A tryptophan sits on a helix of the target, with leucines and acidic side chains around it. The target is a winged helix-turn-helix DNA-binding protein from Halobacteria, possibly a single domain of it, and the binder is a 120-residue nanobody. Every structure and outcome here is computed, and nothing has been measured.

Target sequence: MDQTTTIKTSRISIELRDVDEEILWLLLEGRCTPRYLAGEIGVVQQYISQRLSRLVENDVVTKVDRGLYELPDEYRQEVTADE

Starting nanobody: QVQLQESGGGLVQPGGSLRLSCAASGSISSRNPYGWYRQTPGNQRELVATITSSGRARYADSLKGRFTISRENAENTVYLQMNSLKPEDTAIYYCKYLEFQRGIILEAYWGQGTQVTVSS

The predicted pose of the binder on its target:
Amino acid sequence: MDQTTTIKTSRISIELRDVDEEILWLLLEGRCTPRYLAGEIGVVQQYISQRLSRLVENDVVTKVDRGLYELPDEYRQEVTADE
Amino acid sequence: QVQLQESGGGLVQPGGSLRLSCAASGSISSRNPYGWYRQTPGNQRELVATITSSGRARYADSLKGRFTISRENAENTVYLQMNSLKPEDTAIYYCKYLEFQRGIILEAYWGQGTQVTVSS
């Protein structure tokens, strides 16, 4: 019955917006730049950069280099139906 | 605790259509994006489509508008309408749910999958 793993952060909670859901889903597939995210999501890049800054401040997203972001593996857990 | 049940798979001829359903049960959070993935033999699962909590959809570029993801919030159900099916669409299709807690991705849930076979 241990199909669920909870990862806790000791940092401040962040209220997610719809754009954040799209950012996080894209980051699950690999590292992304703000320009790539803006193009895929269909919003201006400044807004993406603003949301990424909030996500980095809250330790949800990691800034790997200038303009490159990733979702750390330790903040992802997958629950698969038993087979 | 969330359970996902996919349905709607089967055998269909090229050019045909199928609608897959993913019914979610359990404690569904207010932030509840879903996605569909597919897996062909010998390959990793690939993203097909995602839908945000508010219903905003995204699709893999390779699908060229043949697939439509939608949601029915009253039933906690997500659909994948697949049109103009081709043999290369043959795969096991999986539903994925992301549970958000306190503003981070804490859990990803997968269904058991439903087989889609496109063959004459």

Numbering runs sequentially along each chain and follows no antibody scheme. Target residues are marked as such, and all others are the binder's. At the start, Pro33, Tyr37, Thr50, Lys96 and Leu98 surround the tryptophan, target Trp25, while the CDR1 and CDR2 loops meet target Asp18, Glu21 and Glu22. Each candidate is made from the template, meaning the best design so far.

The first candidate carries P33E, R58L, I105M and Y109S. Pro33 rests on target Glu21 and Trp25, Arg58 meets target Leu26 and forms a salt bridge with target Glu40, Ile105 grazes target Tyr75, and Tyr109 lies against target Val79. Is this candidate at least as good as the template? No, it is predicted to fall far short, with no reliable pose. Glu33 may be repelled by the acidic helix, though any of the edits could contribute.

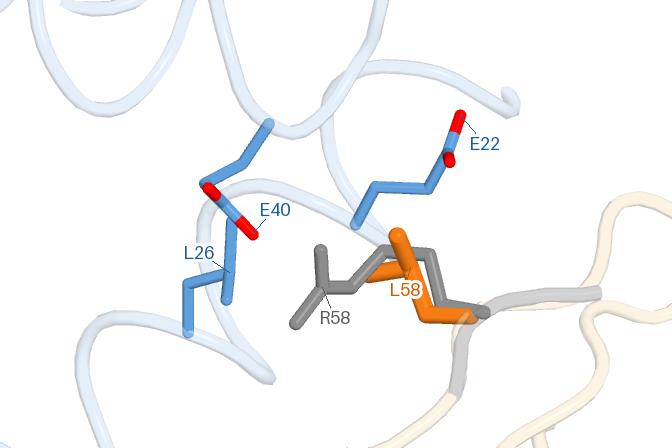
R58L is overlaid near target Glu22, Leu26 and Glu40, with the old side chain gray, the new one orange and target residues blue. Each close-up shows one of several predicted models, with close polar atoms joined by dashes; the text follows the consensus of the predictions, so the two can differ.

Leu98, in CDR3, nestles against target Trp25 and Leu28. Does L98Y help or harm binding? It harms predicted binding severely, and no convincing complex forms. Tyrosine's larger, rigid ring probably cannot fit the space that leucine fills.

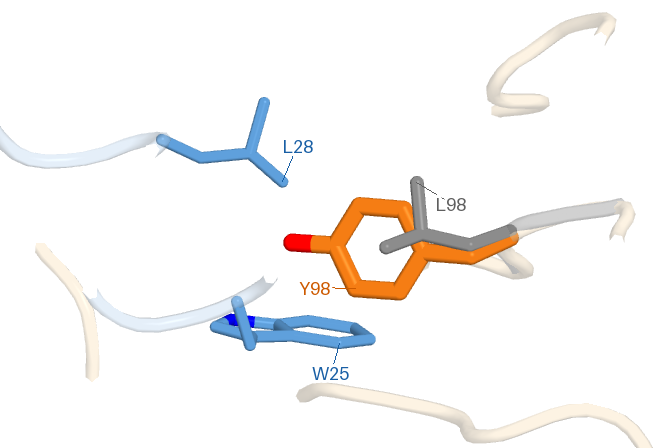
L98Y is overlaid beside target Trp25 and Leu28.

Tyr34 brushes target Trp25, Ser54 hydrogen-bonds to target Asp18, and Arg58 pairs with target Glu40. How do Y34E, S54M and R58M change affinity? They probably lower it, and the modelled placement becomes uncertain. Methionine can replace neither polar interaction, and Glu34 adds negative charge near an acidic surface, so several causes are plausible.

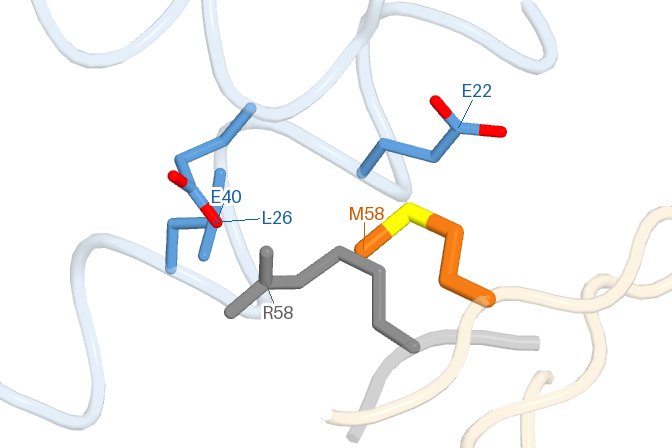
R58M is shown with target Glu22, Leu26 and Glu40.

Next come P33Q, R56D, F100H and I105R. Pro33 touches target Trp25, Arg56 forms a salt bridge with target Glu22, Phe100 covers target Leu16 and Leu24, and Ile105 skims target Tyr75. Does this candidate measure up to the template? No, it is computed to be far worse and finds no dependable position. Reversing the charge opposite target Glu22 and making position 100 more polar are both suspects.

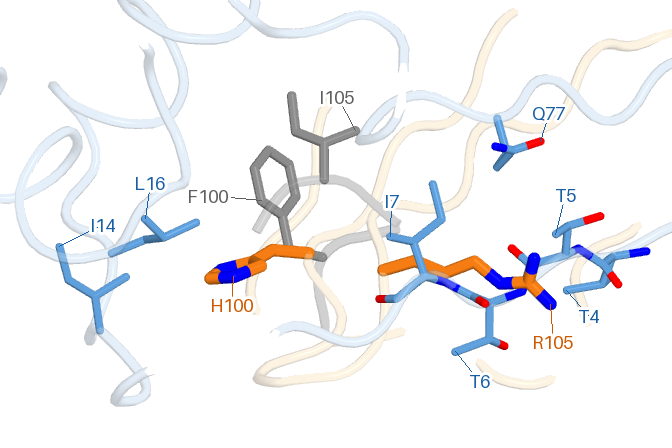
F100H and I105R are overlaid near target Ile7, Ile14, Leu16 and Gln77.

Pro33 and Lys96 both lean on target Trp25, while Leu106 lightly touches target Ile7, Tyr75 and Gln77. Do P33E, K96T and L106V help or harm? They harm predicted binding and leave the pose unresolved. Disturbing the enclosure around the tryptophan is a likely reason.

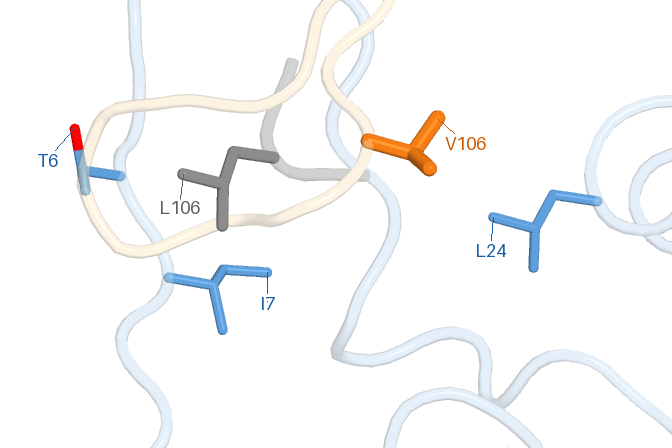
L106V is overlaid near target Thr6, Ile7 and Leu24.

Arg58 contacts target Leu26 and Glu40, Ile104 sits on target Val60, and Ile105 just reaches target Tyr75. What do R58N, I104L and I105L do to affinity? They are predicted to raise it, and this candidate becomes the template. Asn58 hydrogen-bonds to target Glu22, while Leu104 and Leu105 only graze target Ser10 and Tyr75, respectively. Elsewhere, Tyr37 gains packing against target Glu29, Thr52 a hydrogen bond to target Asp18, and Trp110 a backbone bond to target Ala81. The shorter asparagine may let CDR2 settle against the helix, but its contribution is not isolated.

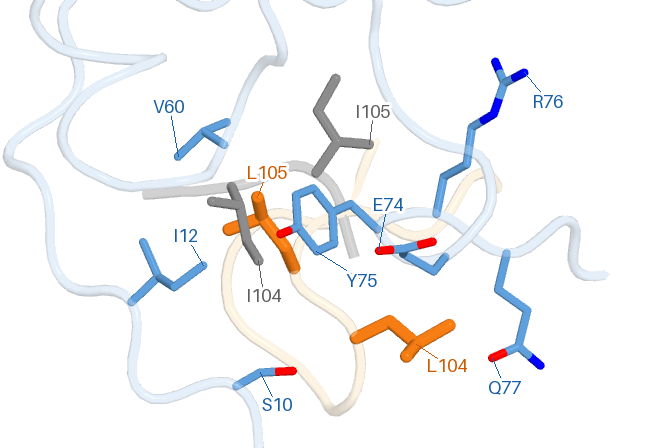
I104L and I105L are overlaid near target Ser10, Ile12, Val60 and Tyr75.

Thr50 touches target Trp25, Leu98 meets target Trp25 and Leu28, and Glu107 brushes target Gln77. Can a candidate with T50K, L98F and E107G at least match the template? No, the prediction is far poorer, without a trustworthy pose. Larger side chains at 50 and 98 may crowd the tryptophan, and glycine may loosen CDR3.

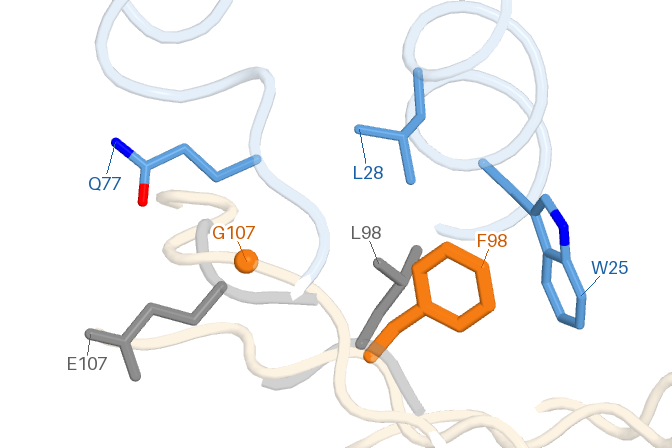
L98F and E107G are shown with target Trp25, Leu28 and Gln77.

Tyr34 skims target Trp25, Ser54 bonds to target Asp18, Phe100 covers target Leu16 and Leu24, and Leu106 grazes target Tyr75 and Gln77. Are Y34I, S54F, F100L and L106Q helpful or harmful? Together they are predicted to be harmful, and the nanobody docks differently. Ile34 has no lasting contact, Phe54 lies on target Glu22, Leu26, Glu40 and Ile41, and Leu100 on target Leu24 and Trp25. Gln106 bonds to the backbone of target Arg76, Gln77 and Val79. These new contacts do not explain the decline.

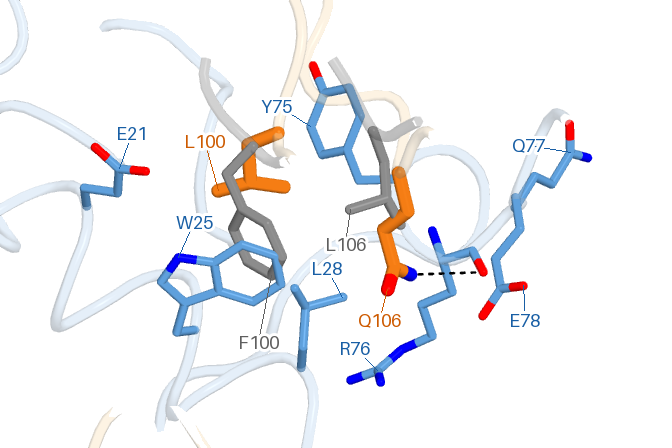
L106Q and F100L are overlaid near target Trp25, Leu28, Arg76 and Gln77.

Arg56 pairs with target Glu22 and hydrogen-bonds to the backbone of target Ile41. How does R56Y change affinity? It is expected to lower it. Tyr56 hardly reaches either partner, Asn58 loses its bond to target Glu22, and Trp110 loses its backbone bonds to target Val79 and Ala81. Arginine's charge and reach seem to steady the wider interface.

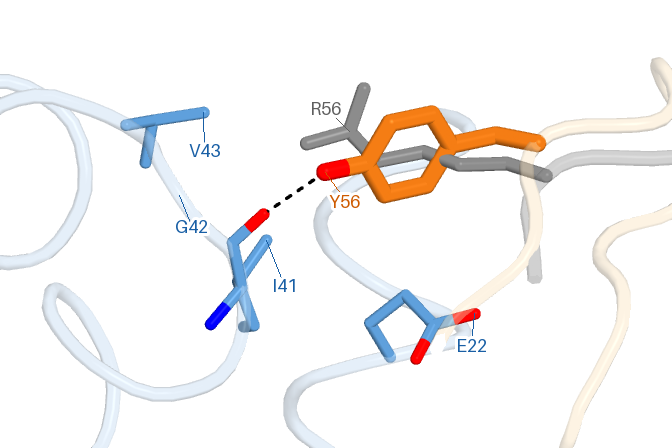
R56Y is shown with target Glu22, Ile41, Gly42 and Val43.

Phe100 lies across target Leu16 and Leu24. Does F100N keep the candidate at least level with the template? No, predicted binding falls far below it, and no clear pose emerges. A small polar amide is probably a poor cover for this hydrophobic patch.

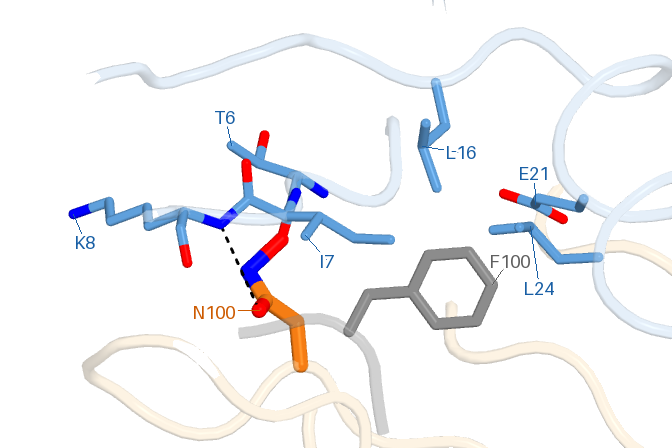
F100N is shown with target Leu16, Glu21 and Leu24.

Pro33 presses on target Trp25, which Tyr34 and Gly35 only brush, and Leu106 skims target Tyr75 and Gln77. Do P33H, Y34V, G35D and L106I help or harm? They do great harm in the prediction, leaving the placement in doubt. Added bulk and charge beside the tryptophan could be responsible.

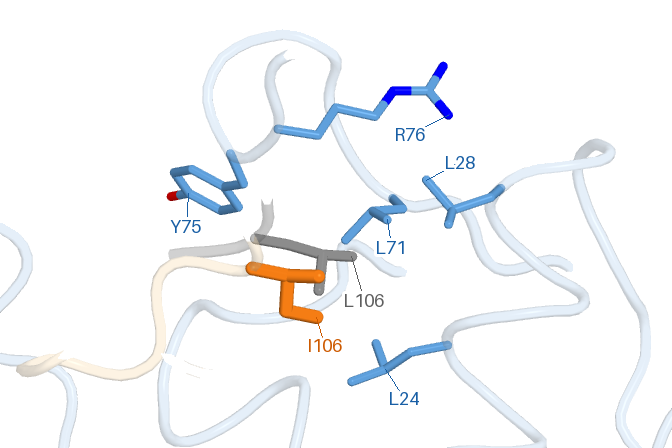
L106I is overlaid near target Leu24, Leu28, Leu71, Tyr75 and Arg76.

Arg102 has no consistent partner on the target. What does R102G do to affinity? Predicted affinity stays about the same, so the template keeps its arginine. Gly102 grazes target Leu16, and Lys96 gains a salt bridge with target Glu78. In this pose, the side chain at 102 appears to matter little.

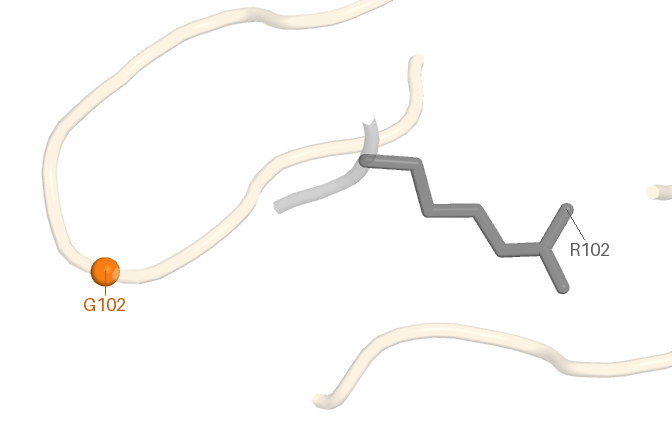
R102G is overlaid with no target residue close enough to draw.

Pro33 rests on target Glu21 and Trp25. Is the P33A candidate at least the template's equal? Yes, it is predicted to surpass it, and Ala33 is carried forward. Alanine keeps the contact with target Trp25. Arg102 now lies against target Ser13 and Ile14, and Gly103 makes a backbone bond with target Ile12, while Arg31 gives up some packing and its salt bridge with target Asp18. Removing proline's rigid ring may let the loops settle more favorably.

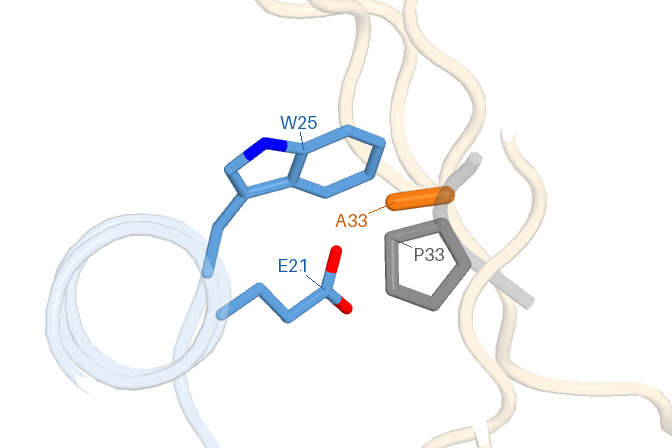
P33A is shown with target Glu21 and Trp25.

In this template, Asn58 bonds to target Glu22, Arg102 pairs with target Glu15, and Leu105 meets target Arg11. Leu106 touches target Leu71 and bonds through its backbone to target Thr9 and Ser10. Do N58Y, R102D, L105W and L106T help or harm? They sharply harm computed binding, and no pose is credible. Asp102 may be repelled by target Glu15, and Thr106 offers less hydrophobic surface, but the causes cannot be separated.

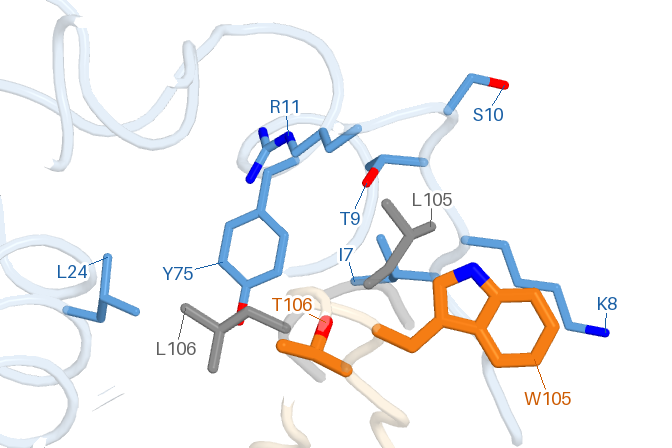
L105W and L106T are shown with target Thr9, Ser10, Arg11 and Tyr75.

Arg31 contacts target Leu16 and Glu21, Ala33 touches target Trp25, Leu104 shares a backbone bond with target Ile12, and Ala108 now has no stable contact. How do R31K, A33M, L104I and A108Y change affinity? They raise predicted affinity greatly, and all four enter the template.

The pose shifts. Lys31 forms a salt bridge with target Glu15 and keeps the bond to the backbone of target Leu16. Met33 spreads over target Glu21, Glu22 and Trp25, and Ile104 meets target Thr9. Tyr108 lies against target Leu28, Arg76, Gln77 and Glu78, pairing its backbone with target Gln77 and Val79. Phe100 also reaches target Ile12. Fuller packing on the helix and anchoring along the strand probably both contribute, though no single edit can take the credit.

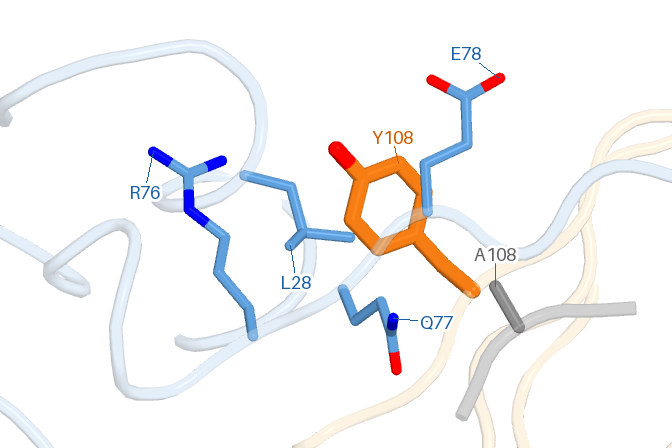
A108Y is shown with target Leu28, Arg76, Gln77 and Glu78.

Ser54 and Asn58 bond to target Asp18 and Glu22, respectively, Leu98 sits against target Trp25 and Leu28, and Gly103 pairs backbones with target Arg11. Does a candidate with S54K, N58I, L98M and G103Q hold its own? No, it is modelled as far weaker, with no settled pose. Losing short hydrogen-bonding side chains in CDR2, or leucine's branched shape, may be why.

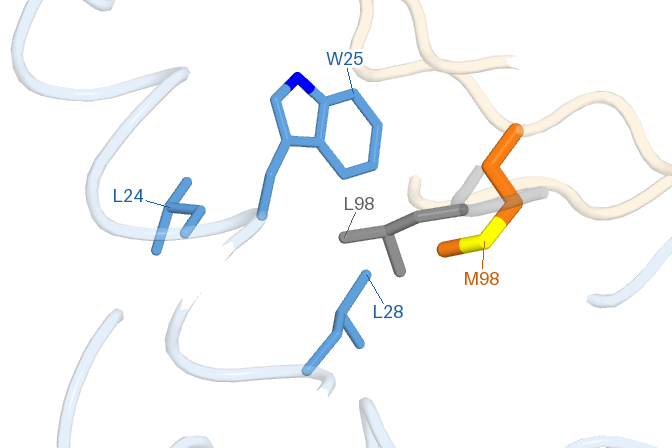
L98M is shown with target Leu24, Trp25 and Leu28.

Gly103 holds target Arg11 through the backbone alone. Does G103N help or harm? Neither, really, according to the prediction, and the template stays as it is. Asn103 makes no lasting contact, which suggests that this backbone bond is dispensable.

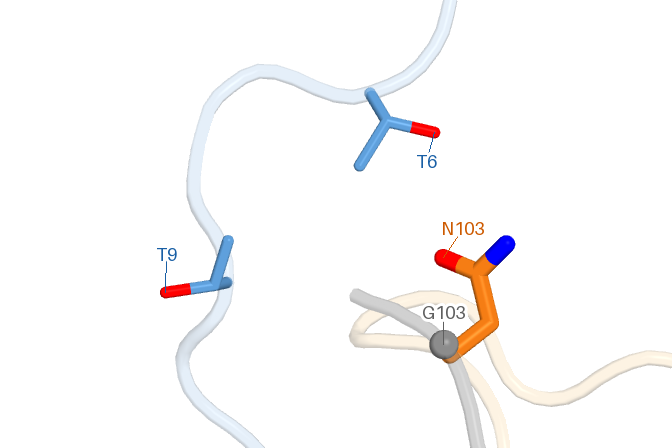
G103N is shown with target Thr6 and Thr9.

Phe100 contacts target Ile12, Leu16, Glu21 and Leu24, Leu105 runs along target Tyr75 to Gln77, and Tyr108 spans target Leu28 and the strand. What do F100Y, L105W and Y108F do to affinity? They are expected to lower it greatly. In a shifted pose, Tyr100 hydrogen-bonds to target Glu21 but leaves target Ile12 and Leu24, and Trp105 moves to target Thr9. Phe108 lacks the backbone bonds to target Gln77 and Val79, and Leu106 loses its bond to target Tyr75. CDR3 appears to peel away from the strand, though which edit drives this is unclear.

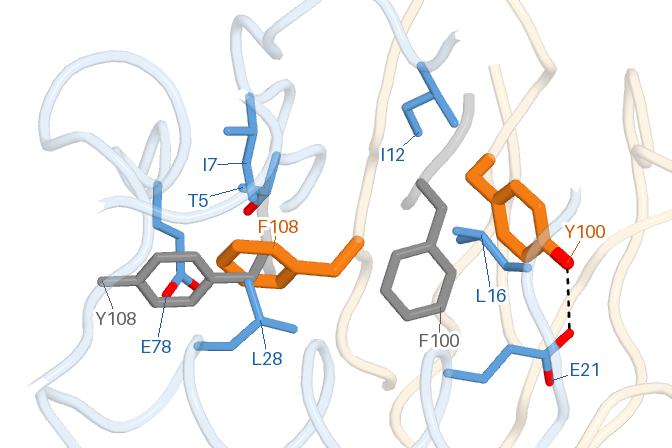
Y108F and F100Y are shown with target Ile12, Leu16, Glu21, Leu28 and Glu78.

Met33 lies over target Glu21, Glu22 and Trp25. Is the M33W candidate at least as good as the template? No, it falls far short in the prediction and cannot be placed reliably. A space that accepts proline, alanine or flexible methionine is probably too tight for a broad indole ring.

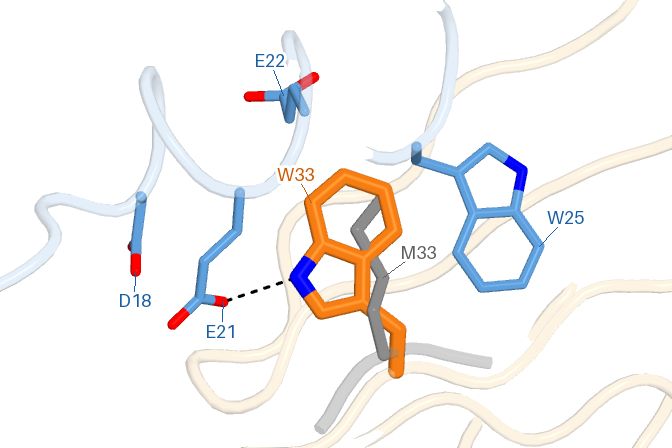
M33W is shown with target Asp18, Glu21, Glu22 and Trp25.

The best design overall carries R31K, P33M, R58N, I105L and A108Y, with position 104 back at its original isoleucine. It is predicted to bind far better than the starting nanobody, through a confidently modelled interface.

Final sequence: QVQLQESGGGLVQPGGSLRLSCAASGSISSKNMYGWYRQTPGNQRELVATITSSGRANYADSLKGRFTISRENAENTVYLQMNSLKPEDTAIYYCKYLEFQRGILLEYYWGQGTQVTVSS

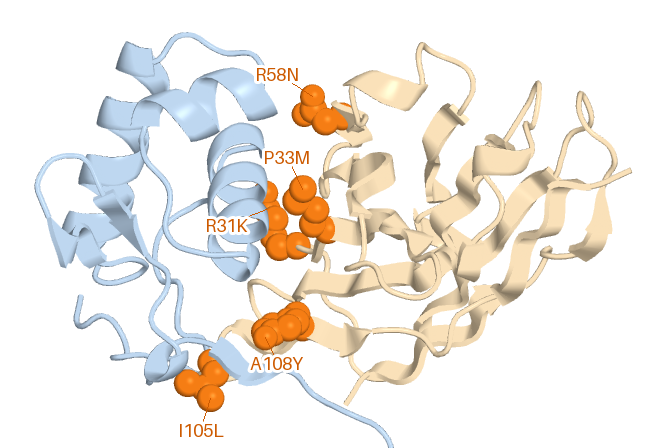
The whole final complex has the target in pale blue and the binder in pale orange, with side chains that differ from the start as orange spheres.

The predictions favor a binder that encloses target Trp25 closely, using Met33, Tyr37, Thr50, Lys96 and Leu98. Position 33 does well with alanine or, alongside other edits, methionine, and position 98 does best with leucine. For the acidic residues nearby, the favored partners are hydrogen-bond donors and positive charges: Thr52, Ser53 and Ser54 at target Asp18 and Glu21, Arg56 and Asn58 at target Glu22, and Lys31 at target Glu15.

In CDR3, the predictions favor phenylalanine at 100 on the hydrophobic patch around target Leu16 and Leu24. They also favor Leu105, Leu106 and Tyr108 along target Tyr75 to Val79, with the latter two pairing backbone to backbone. Positions 102 and 103 each tolerate the single edit tried. The clearest things to avoid, each predicted to weaken binding on its own, are a bulky aromatic ring at 33 or 98, a small polar side chain at 100, and trading the arginine at 56 for an uncharged ring.